The starting design is a 117-residue nanobody set against small nuclear ribonucleoprotein E from Agaricomycotina, with its CDR2, its CDR3 and part of its framework facing the target. Both the complexes and the binding outcomes described here are computed predictions, not measurements.

Target sequence: MSGRKVMVQPINIIFSHLQKHNRVAIWLYDNNDFRIEAYIIGFDEFMNVVLDDAEEVYDCGAKPGKEVPPRRELGRILLKGDNITLIQPVTA

Starting nanobody: QVQLQESGGGLVQPGGSLRLSCAASGSDISGYQVGWYRQAPGKQREPVAISLSISNTYYAEPVKGRFTISRDNAQNKVYLQMNSLKPEDTAVYYCWLFNIQRAEHSWGQGTQVTVSS

The two are predicted to dock like this:
């Protein structure tokens, strides 16, 4: 059991998403302007993840009077685990 | 660059066991995440077991308790021990290496496992 962060099952959740090949939403540390939506295709024991078909999605940062930018395609990216706050499936 | 050769597949009756081996050459597997994927006819390739390190392993739910991944970094080999085999385990099994820093997969040629009475 990891004692460094109170993340009781983060790696098992990442493996589940890789196994199911479901699209995930990833929320970044100290960033309320956008999330990443992607497929997880690989990871390591430090929770670094490789994402495929990744997009930056801006609708979560929408503010009154401001237009929401279109999604930005990122392709395949490596995301460092210490920047990740939350991983959840896109639309159940 | 890294080359993978699977062996150990075959035809086995339900309840039986097989041990798959994967010999790697061209690079030291100690720097890779390693694993086994499988692909049944008409289905997408799916992970079966992944080893992030010698003591850090993860299994797909249908195979937990029945399959065991192991690695021998000194001999540059990855293994999959498959016990209590079921017809739904029938698939081509692929050895998989992943270099997370380069976002690169390496795949073997696959070995057929058929579980049938």

Numbering runs sequentially along each chain, without an antibody scheme. The binder's Ile50 and Tyr58 in CDR2, with framework Pro47 and Ala60, cover a target helix bearing Ile11, Asn12, Phe15, Leu18 and Gln19. Gln33 in CDR1 and Leu52 in CDR2 meet the target's Phe43 to Glu45 stretch. In CDR3, Phe98, Ile100, Ala103 and His105 lie across target strands around Ile41, Gly42, Val50 and Leu78, and reach the loop residue Arg76. Each trial is compared with the parent sequence, the best design up to that point.

The first trial, H105E in CDR3, is expected to enhance affinity. The histidine rests against the target's Ile41, whereas the glutamate forms a salt bridge with the target's Arg76. Pairing with that positive charge probably explains the gain, and Glu105 enters the parent sequence.

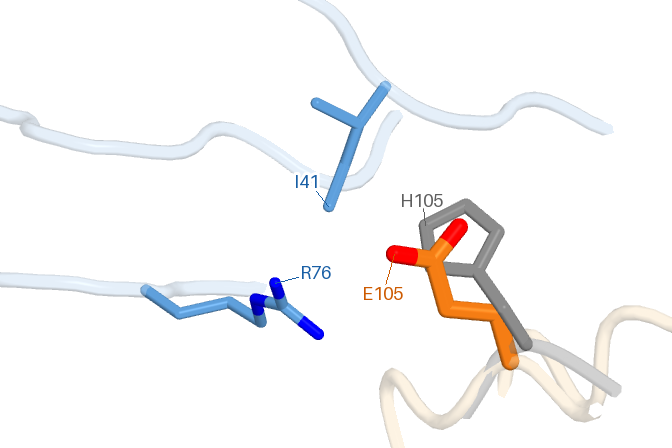
H105E near Ile41 and Arg76, with the old side chain in gray, the new one in orange and target residues in blue. Dashes in these pictures mark polar contacts in a single prediction; some don't hold up in repeat predictions, and the text doesn't count them.

S53T+E105K, in CDR2 and CDR3, greatly underperforms in silico, and the model finds no reliable placement for the binder. Ser53 only grazes the target's Glu45 in the parent sequence, while Glu105 holds the salt bridge. A lysine facing Arg76 would turn attraction into repulsion, making it the likelier culprit, although the two mutations are not separated.

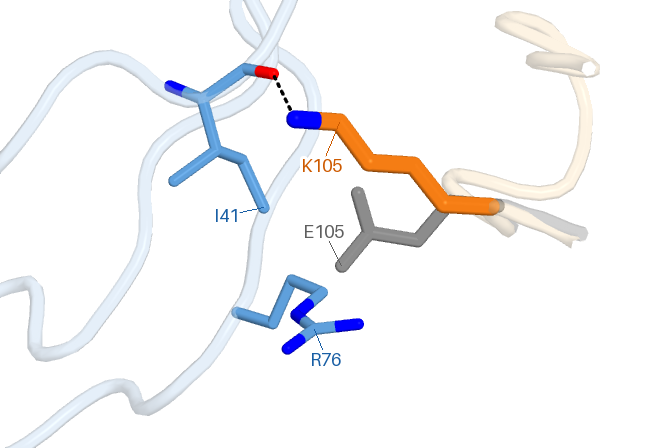
E105K with the target's Ile41 and Arg76.

With S53K alone, predicted binding is essentially unchanged. Lysine could in principle pair with the target's Glu45, but it remains as marginal a neighbor as serine. The binder's Gln33 gains a hydrogen bond to the backbone of target Phe43, without evident benefit, and Ser53 stays.

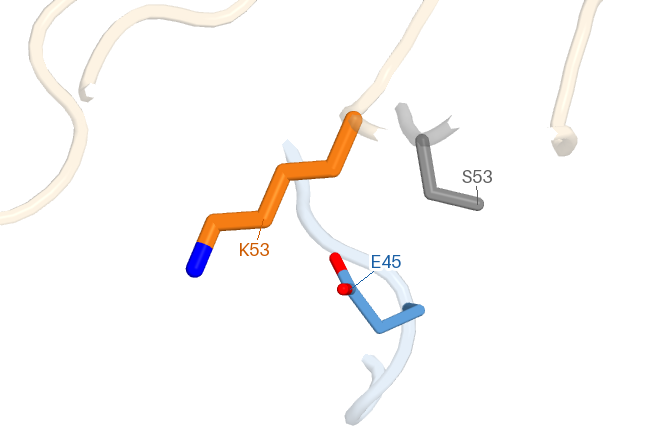
S53K beside the target's Glu45.

S53F+F98E makes a far poorer predicted binder, with no dependable pose. In the parent sequence, Phe98 in CDR3 covers the target's Ile41, Gly42 and Val50, a nonpolar strand surface that offers a carboxylate little in exchange for its lost water. That may account for the drop, though a bulky ring at binder position 53 could contribute.

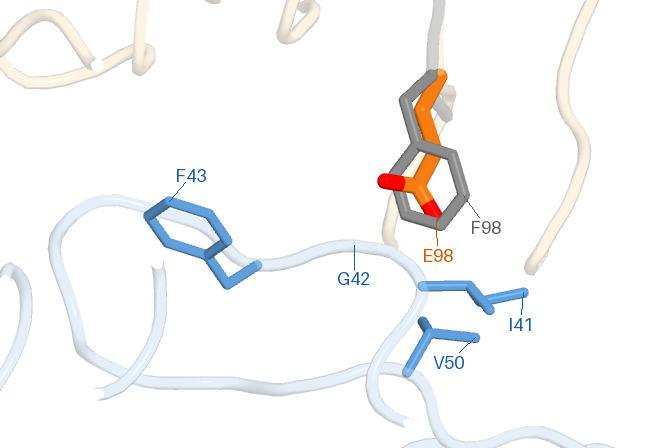
F98E, with the variant laid onto the earlier design's pose, near the target's Ile41, Gly42, Phe43 and Val50.

Y58N+I100V, in CDR2 and CDR3, leaves predicted binding about where it was. Tyr58 spans the target's Ile11, Asn12, Phe15 and Phe43, and asparagine keeps only Phe15. Valine retains Ile100's contacts with target Phe43 and Asp44 but falls short of Asn48, Val50 and Leu78. The binder's Leu52 picks up Ile11, perhaps compensating in part, but the contacts do not really explain why so much lost packing costs so little. Neither mutation is kept.

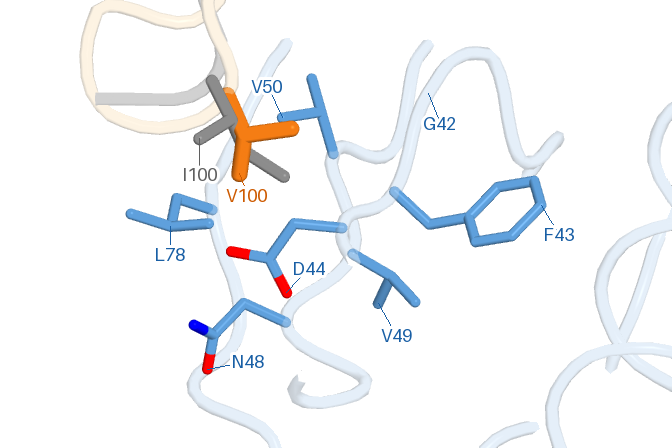
I100V among the target's Gly42, Phe43, Asp44, Asn48, Val49, Val50 and Leu78.

A103Q in CDR3 is neither superior nor inferior by the score. Alanine sits against the target's Val50 and Arg76 and makes a backbone hydrogen bond to the arginine. Glutamine preserves all this and extends to Ile77 and Leu78. There seems to be room for a longer neutral side chain but no reward for it, so alanine remains.

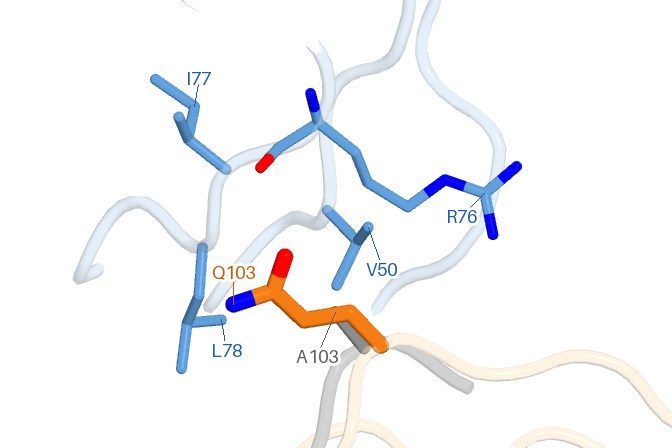
A103Q with the target's Val50, Arg76, Ile77 and Leu78.

L52N in CDR2 is expected to reduce affinity. Leucine lies along the target's Phe43, Asp44 and Glu45, while asparagine touches only Asp44, and the binder's Tyr58 also loses target Asn12. The hydrogen bond from Gln33 to the Phe43 backbone reappears without making up the difference. Despite its acidic residues, this stretch appears to prefer a nonpolar cover, and Leu52 is retained.

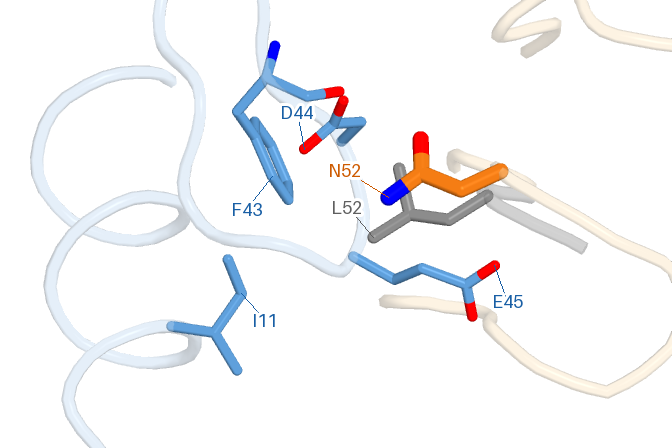
L52N near the target's Ile11, Phe43, Asp44 and Glu45.

The CDR3 pair F98L+N99D outperforms the parent sequence in silico. Leucine gives up the phenylalanine's contact with target Ile41 but stays on Gly42 and Val50, and position 99 makes no lasting target contact as either asparagine or aspartate. Leucine may fit more comfortably over the glycine, or aspartate may act through loop shape or charge. The credit cannot be divided, and both are carried forward.

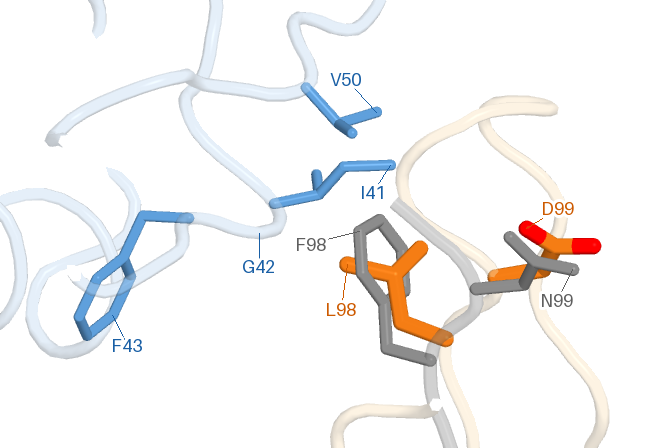
F98L+N99D with the target's Ile41, Gly42, Phe43 and Val50.

Predicted binding holds steady with Q33T in CDR1. Glutamine only brushes the target's Phe43 and Asp44 here, whereas threonine hydrogen-bonds to the Phe43 backbone, and the binder's Ser53 gains a hydrogen bond to Glu45. Such bonds may do little more than replace those made to water. The parent sequence keeps Gln33.

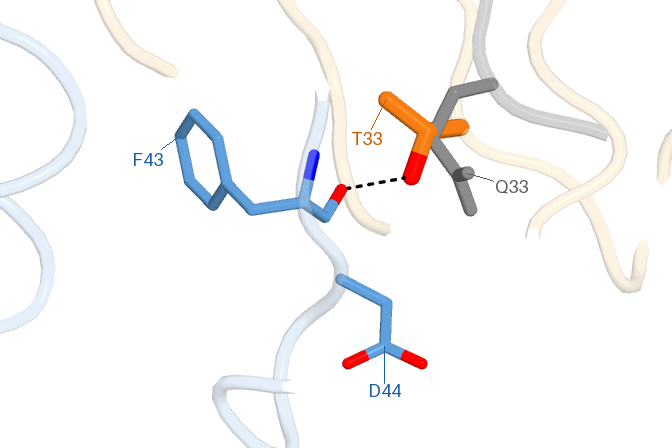
Q33T beside the target's Phe43 and Asp44.

Y59R+I100L, in CDR2 and CDR3, performs on a par with the parent sequence in silico and is not adopted. Position 59 skims the target's Phe15 and Gln19 with either side chain. Leucine at 100 loses target Asn48 but keeps Phe43, Asp44, Val50 and Leu78, as suits a similar aliphatic residue. Elsewhere, the binder's Glu61 adds a backbone hydrogen bond with Gln19, and Glu105 gains packing against Arg76.

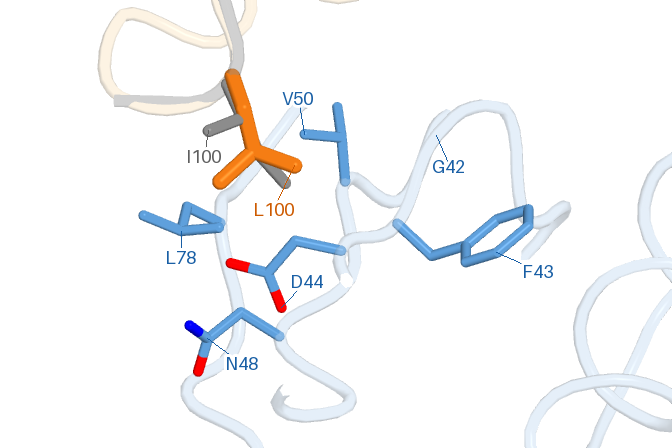
I100L among the target's Gly42, Phe43, Asp44, Asn48, Val50 and Leu78.

Y58W+L98I is markedly inferior by the score. Tryptophan, for all its size, keeps only Phe15 of the tyrosine's target partners. Isoleucine at 98 trades target Gly42 for Ile41 while staying on Val50, and the binder's Ile100 moves onto Gly42 and off Asn48 and Leu78. Branching close to the backbone may unsettle CDR3, or the indole may fit poorly against the helix; this pair cannot tell us which.

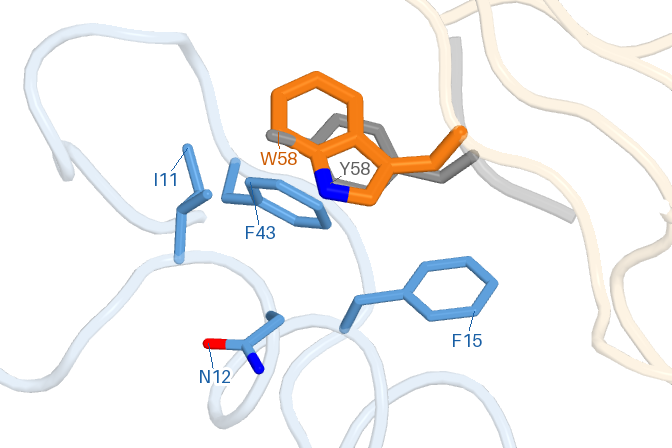
Y58W with the target's Ile11, Asn12, Phe15 and Phe43.

With A103D, predicted binding is sharply reduced, and the complex is no longer modeled with confidence. One might expect the target's Arg76 to welcome an acid, but the alanine also lies against Val50. Since neutral glutamine is tolerated, the trouble is probably charge held close to a nonpolar surface, possibly compounded by the binder's own nearby acids.

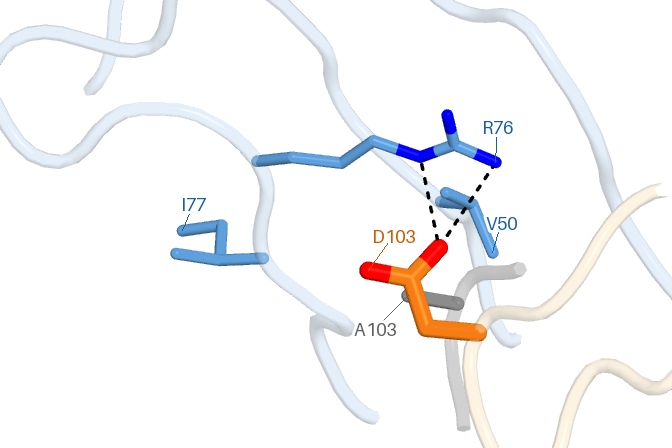
A103D near the target's Val50, Arg76 and Ile77.

L98T on its own gives a much poorer predicted binder. Where leucine sits firmly on the target's Gly42 and Val50, the shorter, more polar threonine hardly reaches them or Ile41. The binder's Ile100 again loses Asn48 and Leu78, and a hydrogen bond from Ser53 to Glu45 is no rescue. Threonine and isoleucine both branch at the beta carbon, so the repeated shift suggests that residue 98 helps seat the rest of CDR3.

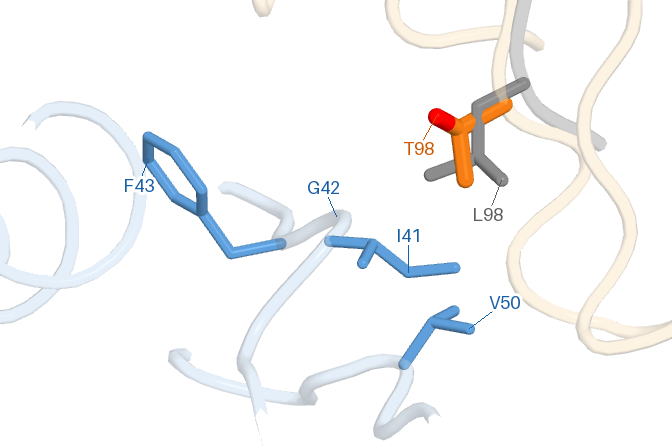
L98T with the target's Ile41, Gly42, Phe43 and Val50.

L98Y+E105S is expected to reduce affinity greatly, and it yields no trustworthy pose. Serine can replace neither the glutamate's salt bridge to target Arg76 nor its packing on Ile41. Phenylalanine was accommodated at 98, but tyrosine would bring an added hydroxyl to the nonpolar Gly42 and Val50 patch. Either mutation, or both, could be responsible.

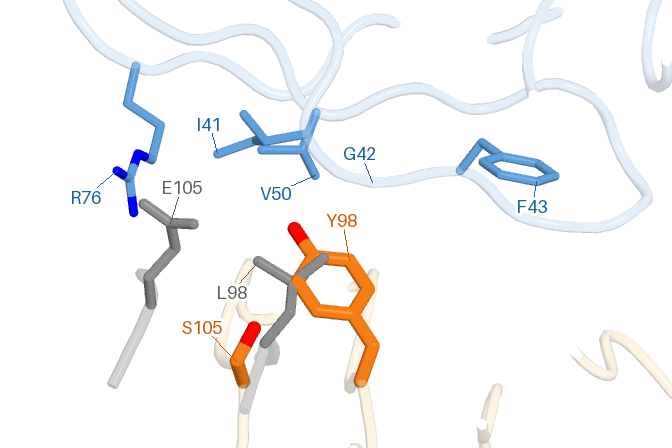
L98Y+E105S near the target's Ile41, Gly42, Phe43, Val50 and Arg76.

Y58N, now tried alone, makes no appreciable difference to predicted binding and is not kept. As before, asparagine holds only the target's Phe15 and the binder's Leu52 takes up Ile11; Ser53 also bonds to Glu45. The tyrosine's broad footprint seems to contribute less than its size suggests.

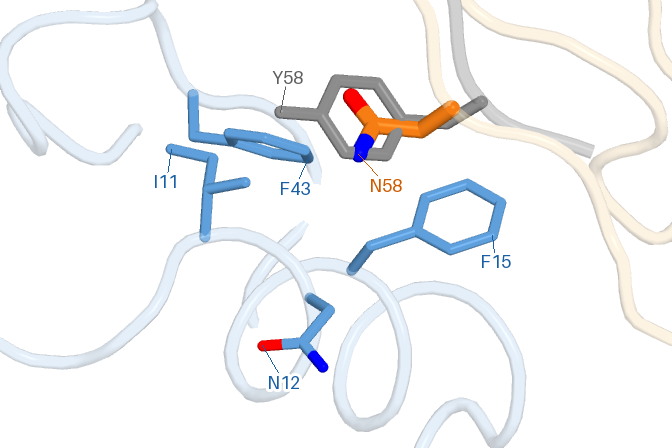
Y58N with the target's Ile11, Asn12, Phe15 and Phe43.

Y58L is a better predicted binder and becomes the parent sequence. Leucine lets go of the target's Ile11 and Asn12 but keeps both Phe15 and Phe43. Around it, the binder's Pro47 gains Phe15, Ile50 loses Leu18, and Ser53 and Asn56 hydrogen-bond to Glu45. A compact hydrophobic side chain plausibly lets CDR2 settle more favorably while still contacting both aromatic rings, which the asparagine and tryptophan variants fail to do.

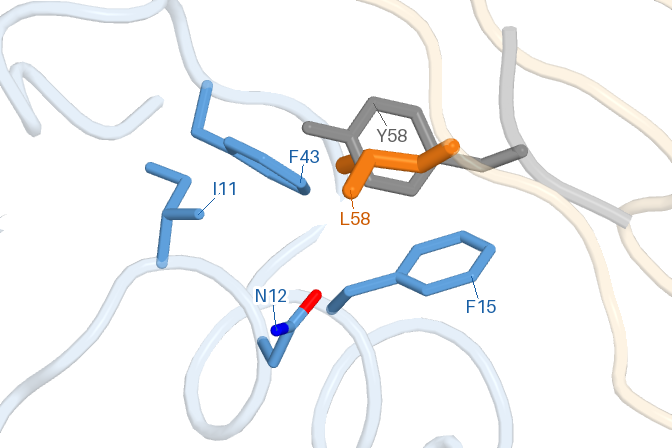
Y58L with the target's Ile11, Asn12, Phe15 and Phe43.

A103T leaves predicted affinity much the same and is set aside. Threonine maintains the alanine's packing on target Val50 and Arg76 and its backbone hydrogen bond, and adds Leu78. As with glutamine, extra contact from a neutral side chain brings no evident return.

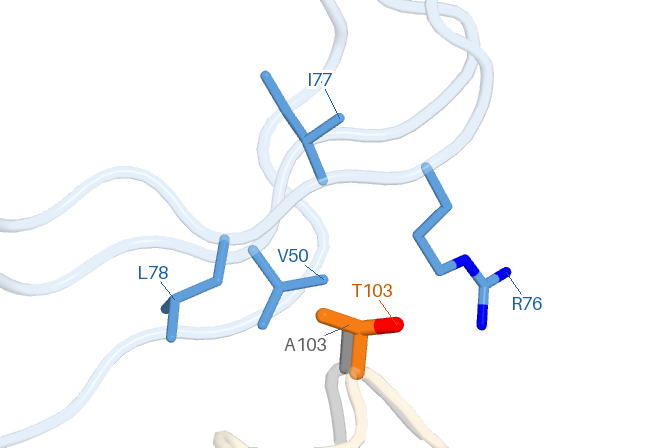
A103T with the target's Val50, Arg76, Ile77 and Leu78.

The best design overall carries Y58L+F98L+N99D+H105E. It is a far better predicted binder than the starting nanobody, and its interface is modeled with confidence.

Final nanobody: QVQLQESGGGLVQPGGSLRLSCAASGSDISGYQVGWYRQAPGKQREPVAISLSISNTLYAEPVKGRFTISRDNAQNKVYLQMNSLKPEDTAVYYCWLLDIQRAEESWGQGTQVTVSS

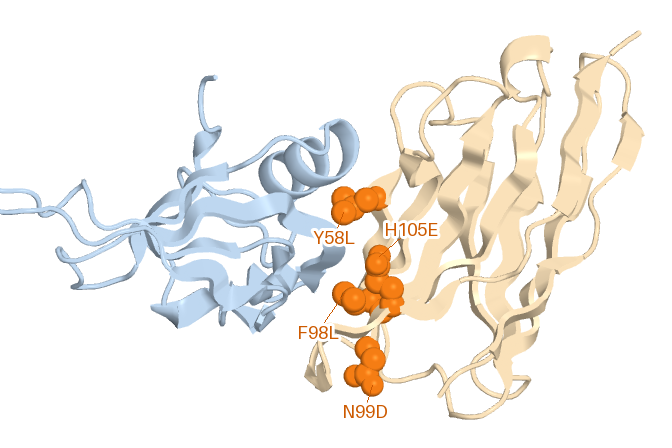
The whole final complex, with the target in pale blue, the binder in pale orange and side chains that differ from the start as orange spheres.

For this target, the predictions favor well-fitted aliphatic packing with an acid at its edge. In CDR3, that means leucine at 98 over the target's Gly42, Phe43 and Val50 (gained together with Asp99), isoleucine or a similar residue at 100, and glutamate at 105 to pair with Arg76. Position 103 takes a neutral side chain, with alanine sufficient. In CDR2, leucine is favored at 52 along the target's Phe43 to Glu45 stretch and at 58 against Phe15 and Phe43, while Pro47 and Ile50 cover the helix. Polar swaps at binder positions 33 and 53 offer little when made alone.

The predictions argue against asparagine at 52, threonine at 98 and aspartate at 103. With less certainty, since these were tried only in pairs, they also disfavor glutamate, isoleucine or tyrosine at 98, tryptophan at 58, and lysine or serine in place of Glu105.